# An antibody meets the XylA ferredoxin domain

The starting design is an antibody Fv that sits across strands and loops of the 2Fe-2S ferredoxin-type domain of XylA, the electron transfer component of xylene/toluene monooxygenase from Pseudomonas putida. All structures and outcomes here are computed predictions, not laboratory measurements.

Target sequence: PESTVSVRGQGFQFKVPRGQTILESALHQGIAFPHDCKVGSCGTCKYKLISGRVNELTSSAMGLSGDLYQSGYRLGCQCIPKEDLEIELDTVL

Starting design: VH: QITLKESGPTLVKPTQTLTLTCTFSGFSLSTGPTEISWIRQPPGKALEWLASIDWVDKKYYNPSLKSRLTVTKDTSKNQVVLTMTNMDPVDTATYYCARRLTQYSVYWGQGTLVTVSS VL: DIQMTQSPSSLSTSVGDRVTITCRASQDIDDDLAWYQQKPGKAPKLLIYDATRLQSGVASRFSGSGSGTDFTFTISSLQPEDVATYFCQQDEKSIETFGQGTKLEIK

The predicted pose of the binder on its target:
Amino acid sequence: PESTVSVRGQGFQFKVPRGQTILESALHQGIAFPHDCKVGSCGTCKYKLISGRVNELTSSAMGLSGDLYQSGYRLGCQCIPKEDLEIELDTVL
Amino acid sequence: QITLKESGPTLVKPTQTLTLTCTFSGFSLSTGPTEISWIRQPPGKALEWLASIDWVDKKYYNPSLKSRLTVTKDTSKNQVVLTMTNMDPVDTATYYCARRLTQYSVYWGQGTLVTVSS
Amino acid sequence: DIQMTQSPSSLSTSVGDRVTITCRASQDIDDDLAWYQQKPGKAPKLLIYDATRLQSGVASRFSGSGSGTDFTFTISSLQPEDVATYFCQQDEKSIETFGQGTKLEIK
């Protein structure tokens, strides 16, 4: 099932097809989602998960400090939405 | 040291409402992505998921039991409460609460056996 | 709803033997499948998540494979402490469904 990712405070949302990561889908749609390595090591694609469920392809803790992970940050390149999400980004899209 | 413990009555009569409390420590259900699930297991039978509640108070229910279930939380007490109405002898089971980490339950309470009989 | 069919329902084999247990989902669940071990009187313990990934602290003799609808759990060399019931679990579409379990015993 397709999921809608809504970006808090920006009035912006986009669809993520089943099985795709948040980052992959955003880039395919021409959305300037923050990224660098795309493999979970750099932390540039971090977002804060405000609500909803995701599956993580690898442990997001490899590219995030423990404090950030515990406060709800995840990596857009490593997360596949399992339902509609609300997220927060430091970068305005 | 994440722990969870189920509490409530161990004997309930048919038609009564069951109320179970999960008291937990070592994490908070008011911040960060985390959830508590209620799962039961009739003696000698498969596990059956009942309900979950997450850190933003979103609630998930087993569709076959949804009309009988209510899950709530009290984050100040580190508690989650399950209410199940119209109990029947077939509802006799061990009831567990568990912390759902990402999509799977990693930390489980010991469970509490609830017997439903006259 | 997604149904999980687990086989065999019971299995008796010898220490050192390779053990294989299967789960079949009624529809495609990608790799959203976990395997749990449950000993009598105890809560389940997560062994394998996302079909193939070993949970931290779990012995390397346990493994999982598969995707889509057909999944396999393997114990490469059975140990006496592995006597337990094993369950698969999926949570596609935000609904958690467990297999009926496989009781594993030693001859």
């Amino acid at each position: 099932p397709e999921s809608t990712v809504s970006v808090r405070g920006q009035g912006f949302q986009f669809k993520v097809p089943r099985g795709q990561t948040i980052l992959e889908s955003a880039l395919h749609q021409g959305i300037a989602f923050p990224h660098d390595c795309k493999v979970g090591s750099c932390g540039t694609c971090k977002y804060k998960l405000i609500s909803g469920r995701v599956n993580e392809l690898t442990s997001s803790a490899m590219g995030l400090s423990g404090d950030l992970y515990q406060s709800g940050y995840r990596l857009g390149c490593q997360c596949i939405p399992k339902e509609d999400l609300e997220i927060e980004l430091d970068t305005v899209l | 040291q994440i722990t969870l413990k189920e509490s409530g009555p161990t004997l309930v009569k048919p038609t009564q409402t069951l109320t179970l409390t999960c008291t937990f420590s070592g994490f908070s259900l008011s911040t960060g992505p985390t959830e508590i699930s209620w799962i039961r297991q009739p003696p000698g039978k498969a596990l059956e998921w009942l309900a979950s509640i997450d850190w933003v108070d979103k609630k998930y229910y087993n569709p076959s039991l949804k009309s009988r279930l209510t899950v709530t939380k009290d984050t100040s007490k580190n508690q989650v409460v399950l209410t199940m109405t119209n109990m029947d002898p077939v509802d006799t089971a061990t009831y567990y609460c568990a912390r759902r980490l990402t999509q799977y339950s990693v930390y489980w309470g010991q469970g509490t056996l609830v017997t439903v009989s006259s | 709803d997604i149904q999980m069919t687990q086989s065999p329902s019971s299995l008796s084999t010898s220490v050192g033997d390779r053990v294989t247990i299967t789960c079949r989902a009624s529809q495609d669940i990608d790799d959203d499948l976990a395997w749990y071990q449950q000993k009598p009187g105890k809560a389940p313990k997560l062994l394998i998540y996302d079909a193939t990934r070993l949970q931290s602290g779990v012995a390397s003799r346990f493994s999982g494979s598969g995707s889509g609808t057909d999944f396999t759990f393997t114990i490469s060399s059975l140990q006496p402490e592995d006597v337990a019931t094993y369950f698969c679990q999926q949570d596609e579409k935000s609904i958690e469904t467990f297999g009926q379990g496989t009781k594993l015993e030693i001859k």

Numbering is sequential along each chain, with antibody residues marked heavy or light. Heavy P33, W55 and V56 cover the target strand from L49 to S51, and heavy Q103 hydrogen-bonds to target N55. Much of the rest is charge pairing: heavy E35 with target R53, heavy K58 with target E83, and light-chain carboxylates with target R18 and K82.

Each candidate makes replacements in the template, the best design so far, and is compared with it.

## 1. What does light K93R do?

It gives a better predicted binder, which becomes the template. The lysine in CDR-L3 has no lasting target contact, whereas arginine rests against target P1. Its longer reach and broad guanidinium tip may explain the gain.

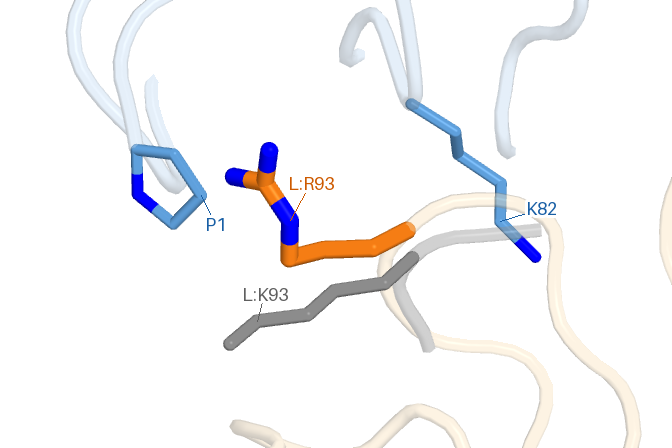
Light K93R near target P1 and K82, with the old side chain gray, the new one orange and target residues blue. These views use one predicted model apiece and draw its polar contacts as dashes; the text follows the consensus of the predictions, so the two can differ.

## 2. How does heavy W55Y + T102L fare?

This candidate is predicted to bind far worse. In the template, heavy W55 lies against target L49 and S51, while heavy T102 grazes target V54 to E56 and Y69. The candidate cannot be placed reliably, so its contacts are unknown. A smaller ring may cover the strand less well, or leucine may crowd its neighbours.

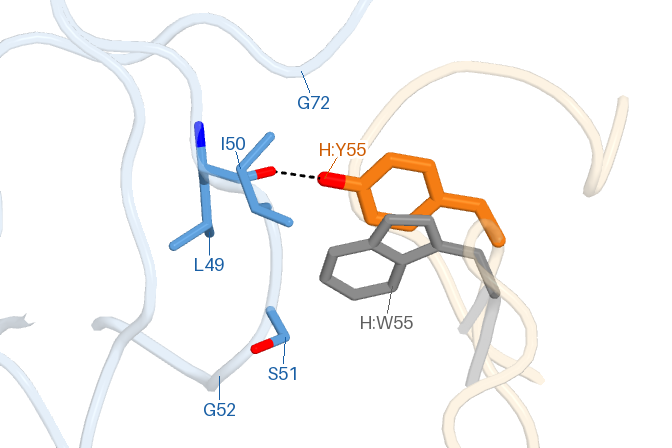
Heavy W55Y beside target L49, I50 and S51.

## 3. What comes of light D28Y + D91E?

The result is a slightly poorer predicted binder. Light Y28 keeps the backbone hydrogen bond to target R18 but, being uncharged, loses the salt bridge. Light E91 reaches and pairs with target R53, which aspartate does not. Elsewhere, light R93 gains a hydrogen bond to target S3 and heavy W55 leaves target S51. This candidate alone cannot separate the replacements.

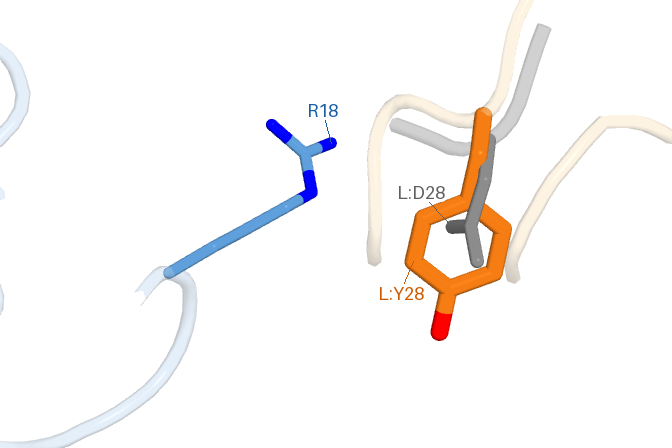
Light D28Y next to target R18.

## 4. What about heavy E35W + W55Q?

The pair is predicted to destabilize the complex severely, and no trustworthy pose emerges. One replacement removes the charge paired with target R53, and the other removes the aromatic surface over target L49 and S51. Either loss could be responsible.

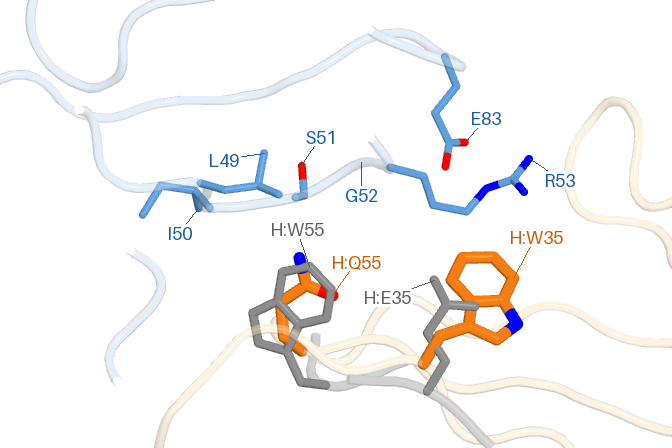
Heavy E35W + W55Q with target L49, S51, R53 and E83.

## 5. What does light D91E do alone?

It is predicted to bind about as well as the template, which stays. Glutamate's extra methylene again allows a salt bridge to target R53. Other contacts come and go: light D50 gains a hydrogen bond to target N55, for example, while light D28 loses its bridge to target R18. These shifts may cancel. The comparison also implicates light D28Y in candidate 3's small setback.

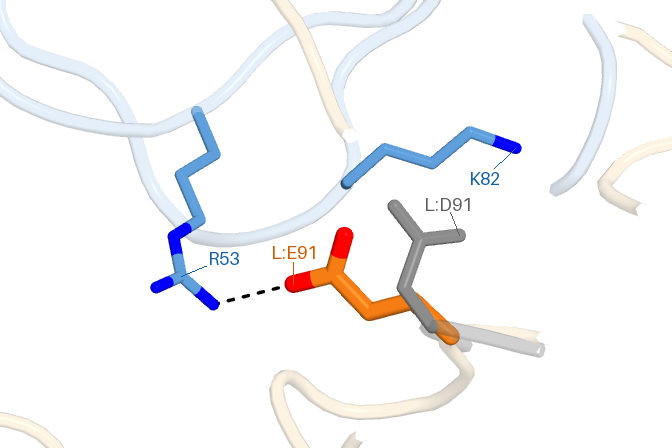
Light D91E near target R53 and K82.

## 6. How does heavy T102S + light D91E compare?

This combination is predicted to bind better and becomes the template. Light E91 pairs with target R53 as before. Heavy S102, lacking threonine's methyl group, now brushes only target E56. Since light D91E alone changes little, serine appears to matter, by itself or together with the glutamate. Perhaps the smaller side chain lets CDR-H3 settle more comfortably.

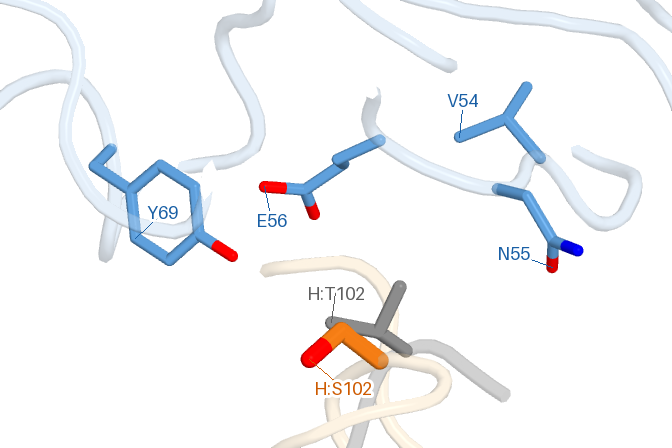
Heavy T102S facing target V54, N55, E56 and Y69.

## 7. What happens with heavy Q103N + light S94G?

A far poorer predicted binder results, with no dependable pose. In the template, heavy Q103 lies against target N55 and hydrogen-bonds to the backbone of target E56, while light S94 bonds to target E83. Asparagine keeps the amide but may be too short to reach, and glycine has no hydroxyl to offer.

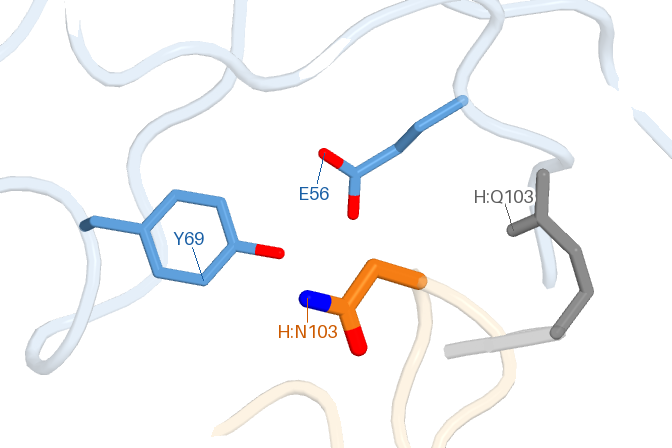
Heavy Q103N near target E56 and Y69, with the old binder laid onto the new pose.

## 8. Where does heavy Q103P + Y104S lead?

It is predicted to bind much worse. Heavy Y104 normally hydrogen-bonds to target E56 and leans on target E56 and S59, continuing the contact made by heavy Q103. The new arrangement is too uncertain to read. Proline cannot donate a hydrogen bond and restricts the backbone, and serine lacks tyrosine's reach, so both could disrupt this loop.

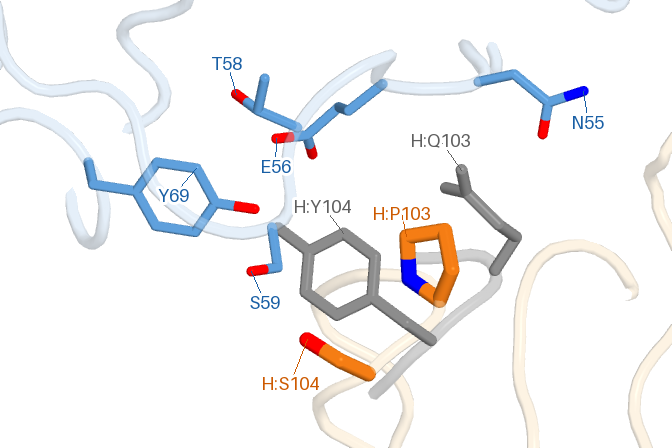
Heavy Q103P + Y104S alongside target N55, E56 and S59.

## 9. What is the effect of heavy L101W?

The replacement is predicted to destabilize the complex. Leucine sits against Y69 in a target helix. Tryptophan keeps that contact, adds a hydrogen bond to it and extends to target Q70, but light D32 loses its salt bridge to target K82. The local contacts do not explain the decline, though the bulky ring might shift the wider interface.

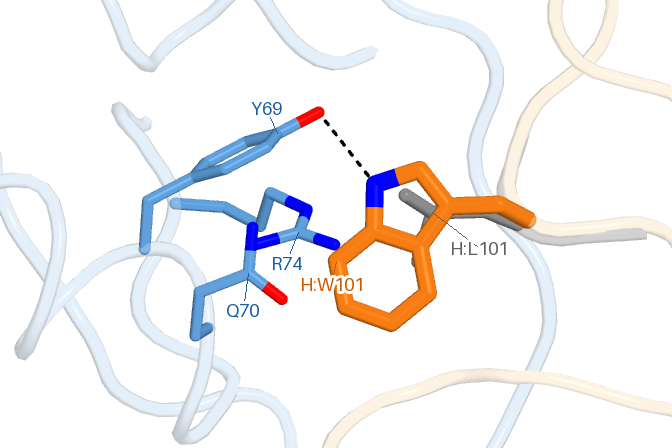
Heavy L101W by target Y69, Q70 and R74.

## 10. How does heavy V56F + light R93V turn out?

This is a much poorer predicted binder, and its position on the target is unresolved. In the template, heavy V56 touches target S51, and light R93 skims the target's N-terminus and K82 to D84. Phenylalanine may be too large for the first site, or valine too short and nonpolar for the second.

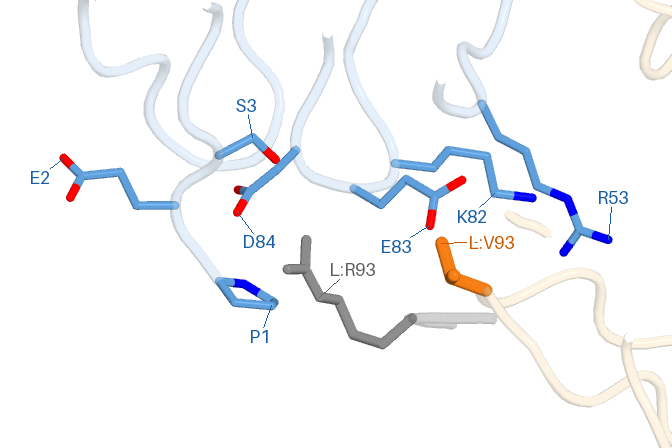
Light R93V near target P1 to S3 and K82 to D84.

## 11. What follows from heavy Y60K + R99T?

The candidate is predicted to bind worse. Lysine trades tyrosine's hydrogen bond and packing with target E83 for a salt bridge. Heavy position 99 has no persistent target contact either way. Hydrogen bonds to the target backbone appear elsewhere, but heavy W55 stops packing against target L49 and S51, and heavy P33 leaves target R74. The lost packing may outweigh the polar gains.

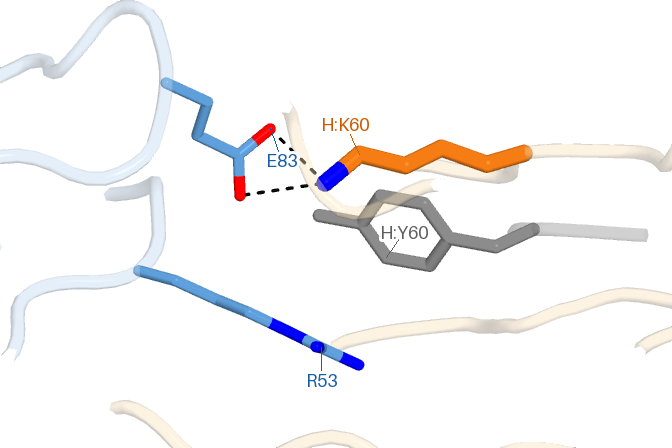
Heavy Y60K with target R53 and E83.

## 12. What does heavy K58Q change?

It is predicted to destabilize the complex greatly, leaving no credible pose. Lysine forms a salt bridge with target E83, which neutral glutamine cannot do. As this is the only replacement, it is good evidence that the modelled interface depends on that charge pair.

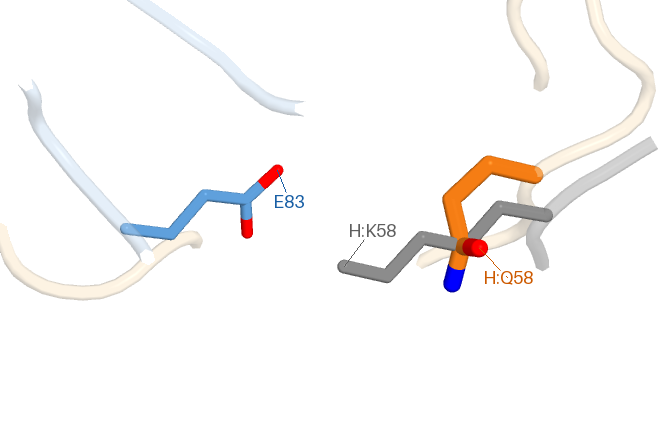
Heavy K58Q opposite target E83.

## 13. What about heavy Y60R + heavy S105D + light D31N?

The trio makes a slightly better predicted binder and becomes the template. Heavy R60 replaces tyrosine's contacts with a salt bridge to target E83, although it sits near the like charge of target R53. The other positions have no stable target contact before or after. The bridge may help, but lysine also makes one in candidate 11, and no replacement can be credited individually.

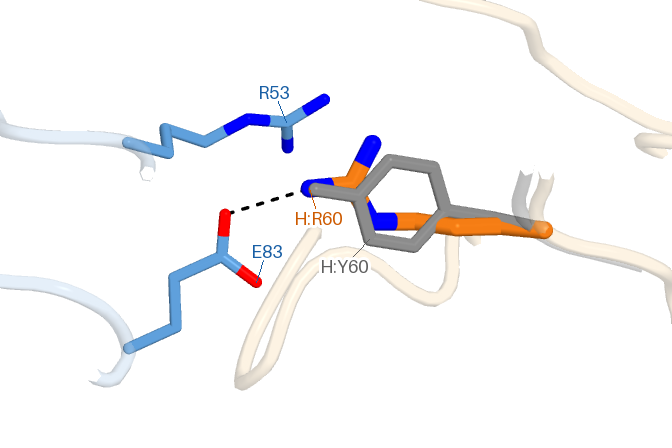
Heavy Y60R with target R53 and E83.

## 14. What does light S94G do alone?

It is predicted to bind about equally well, so the template stays. The hydrogen bond to target E83 disappears and glycine only grazes target R53, while contacts elsewhere reshuffle. The hydroxyl looks dispensable. That casts suspicion on heavy Q103N in candidate 7, although the template has changed since then.

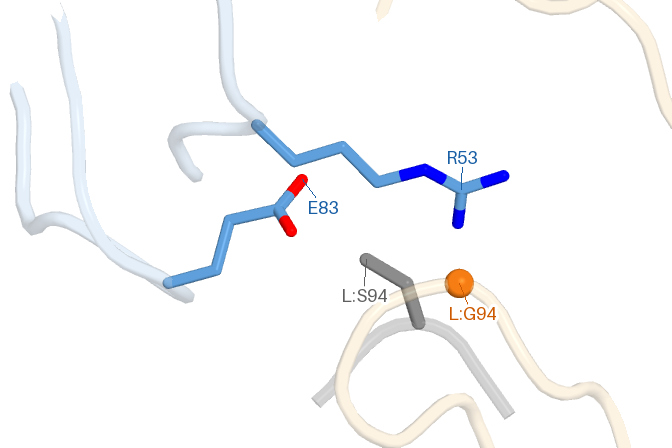
Light S94G near target R53 and E83.

## 15. How does heavy D54N + light E96Q fare?

Neutralizing these carboxylates gives a poorer predicted binder. Locally, little changes: heavy N54 now brushes target I50 and S51, and light position 96 still skims target R53. However, heavy W55 loses its packing and heavy K58 its bridge to target E83. These indirect losses plausibly outweigh new light-chain contacts with target K82.

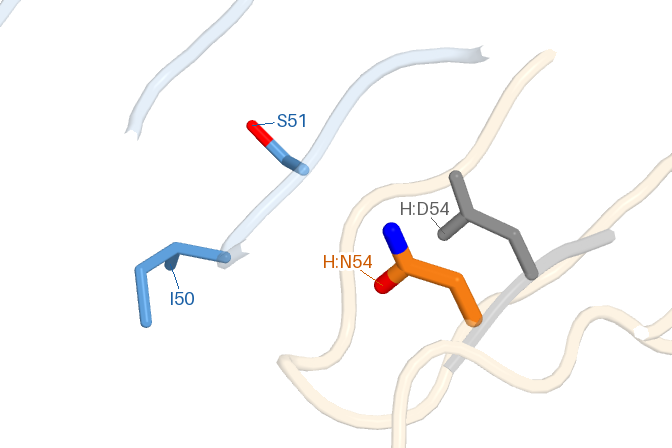
Heavy D54N beside target I50 and S51.

## 16. What comes of light I95L?

It is predicted to stabilize the complex slightly and is kept. Neither isomer holds a contact with the target, but neighbouring light S94 now rests against target R53. A subtle adjustment of CDR-L3 may be the cause.

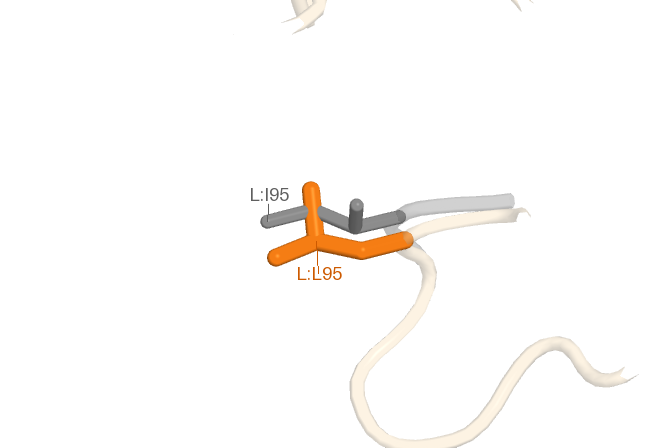
Light I95L, with no target residue close enough to be drawn.

## The resulting design

Candidate 16 is the best overall, carrying heavy Y60R + T102S + S105D and light D31N + D91E + K93R + I95L. It is a far better predicted binder than the starting design, with moderate confidence in its modelled interface.

Final design: VH: QITLKESGPTLVKPTQTLTLTCTFSGFSLSTGPTEISWIRQPPGKALEWLASIDWVDKKRYNPSLKSRLTVTKDTSKNQVVLTMTNMDPVDTATYYCARRLSQYDVYWGQGTLVTVSS VL: DIQMTQSPSSLSTSVGDRVTITCRASQDIDNDLAWYQQKPGKAPKLLIYDATRLQSGVASRFSGSGSGTDFTFTISSLQPEDVATYFCQQEERSLETFGQGTKLEIK

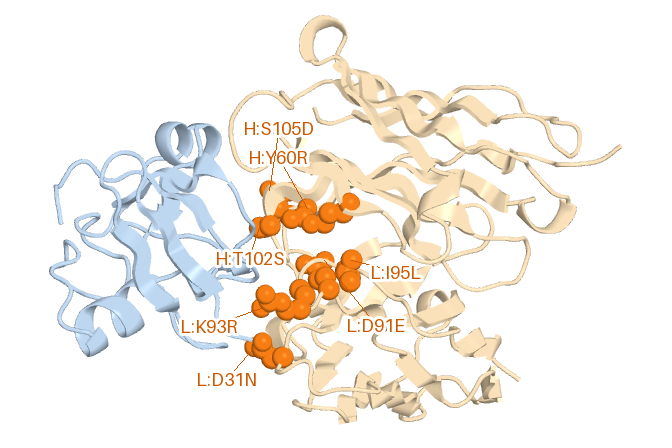
The whole final complex, with the target pale blue, the binder pale orange and side chains that differ from the start as orange spheres.

## What this target wants from a binder

The predictions favor complementary charges around the target's loops. Target E83 calls for a positive partner, most clearly heavy K58, with heavy R60 alongside. Target R53 takes the carboxylates of heavy E35 and light E91, while target R18 and K82 are served by acidic light D28, D32 and E92.

They also favor a broad aromatic ring at heavy W55 over target L49 and S51, and leucine over tryptophan at heavy 101 against target Y69. Along target N55 to S59, the preferred arrangement is a small heavy S102 followed by the long amide of heavy Q103 and the phenol of heavy Y104, though that evidence comes from combined replacements.

The changes to avoid are neutralizing heavy K58, adding bulk at heavy 101 and, less certainly, shrinking heavy W55, Q103 or Y104. A new contact does not by itself make a better predicted binder, so weigh it against what the rest of the interface gives up.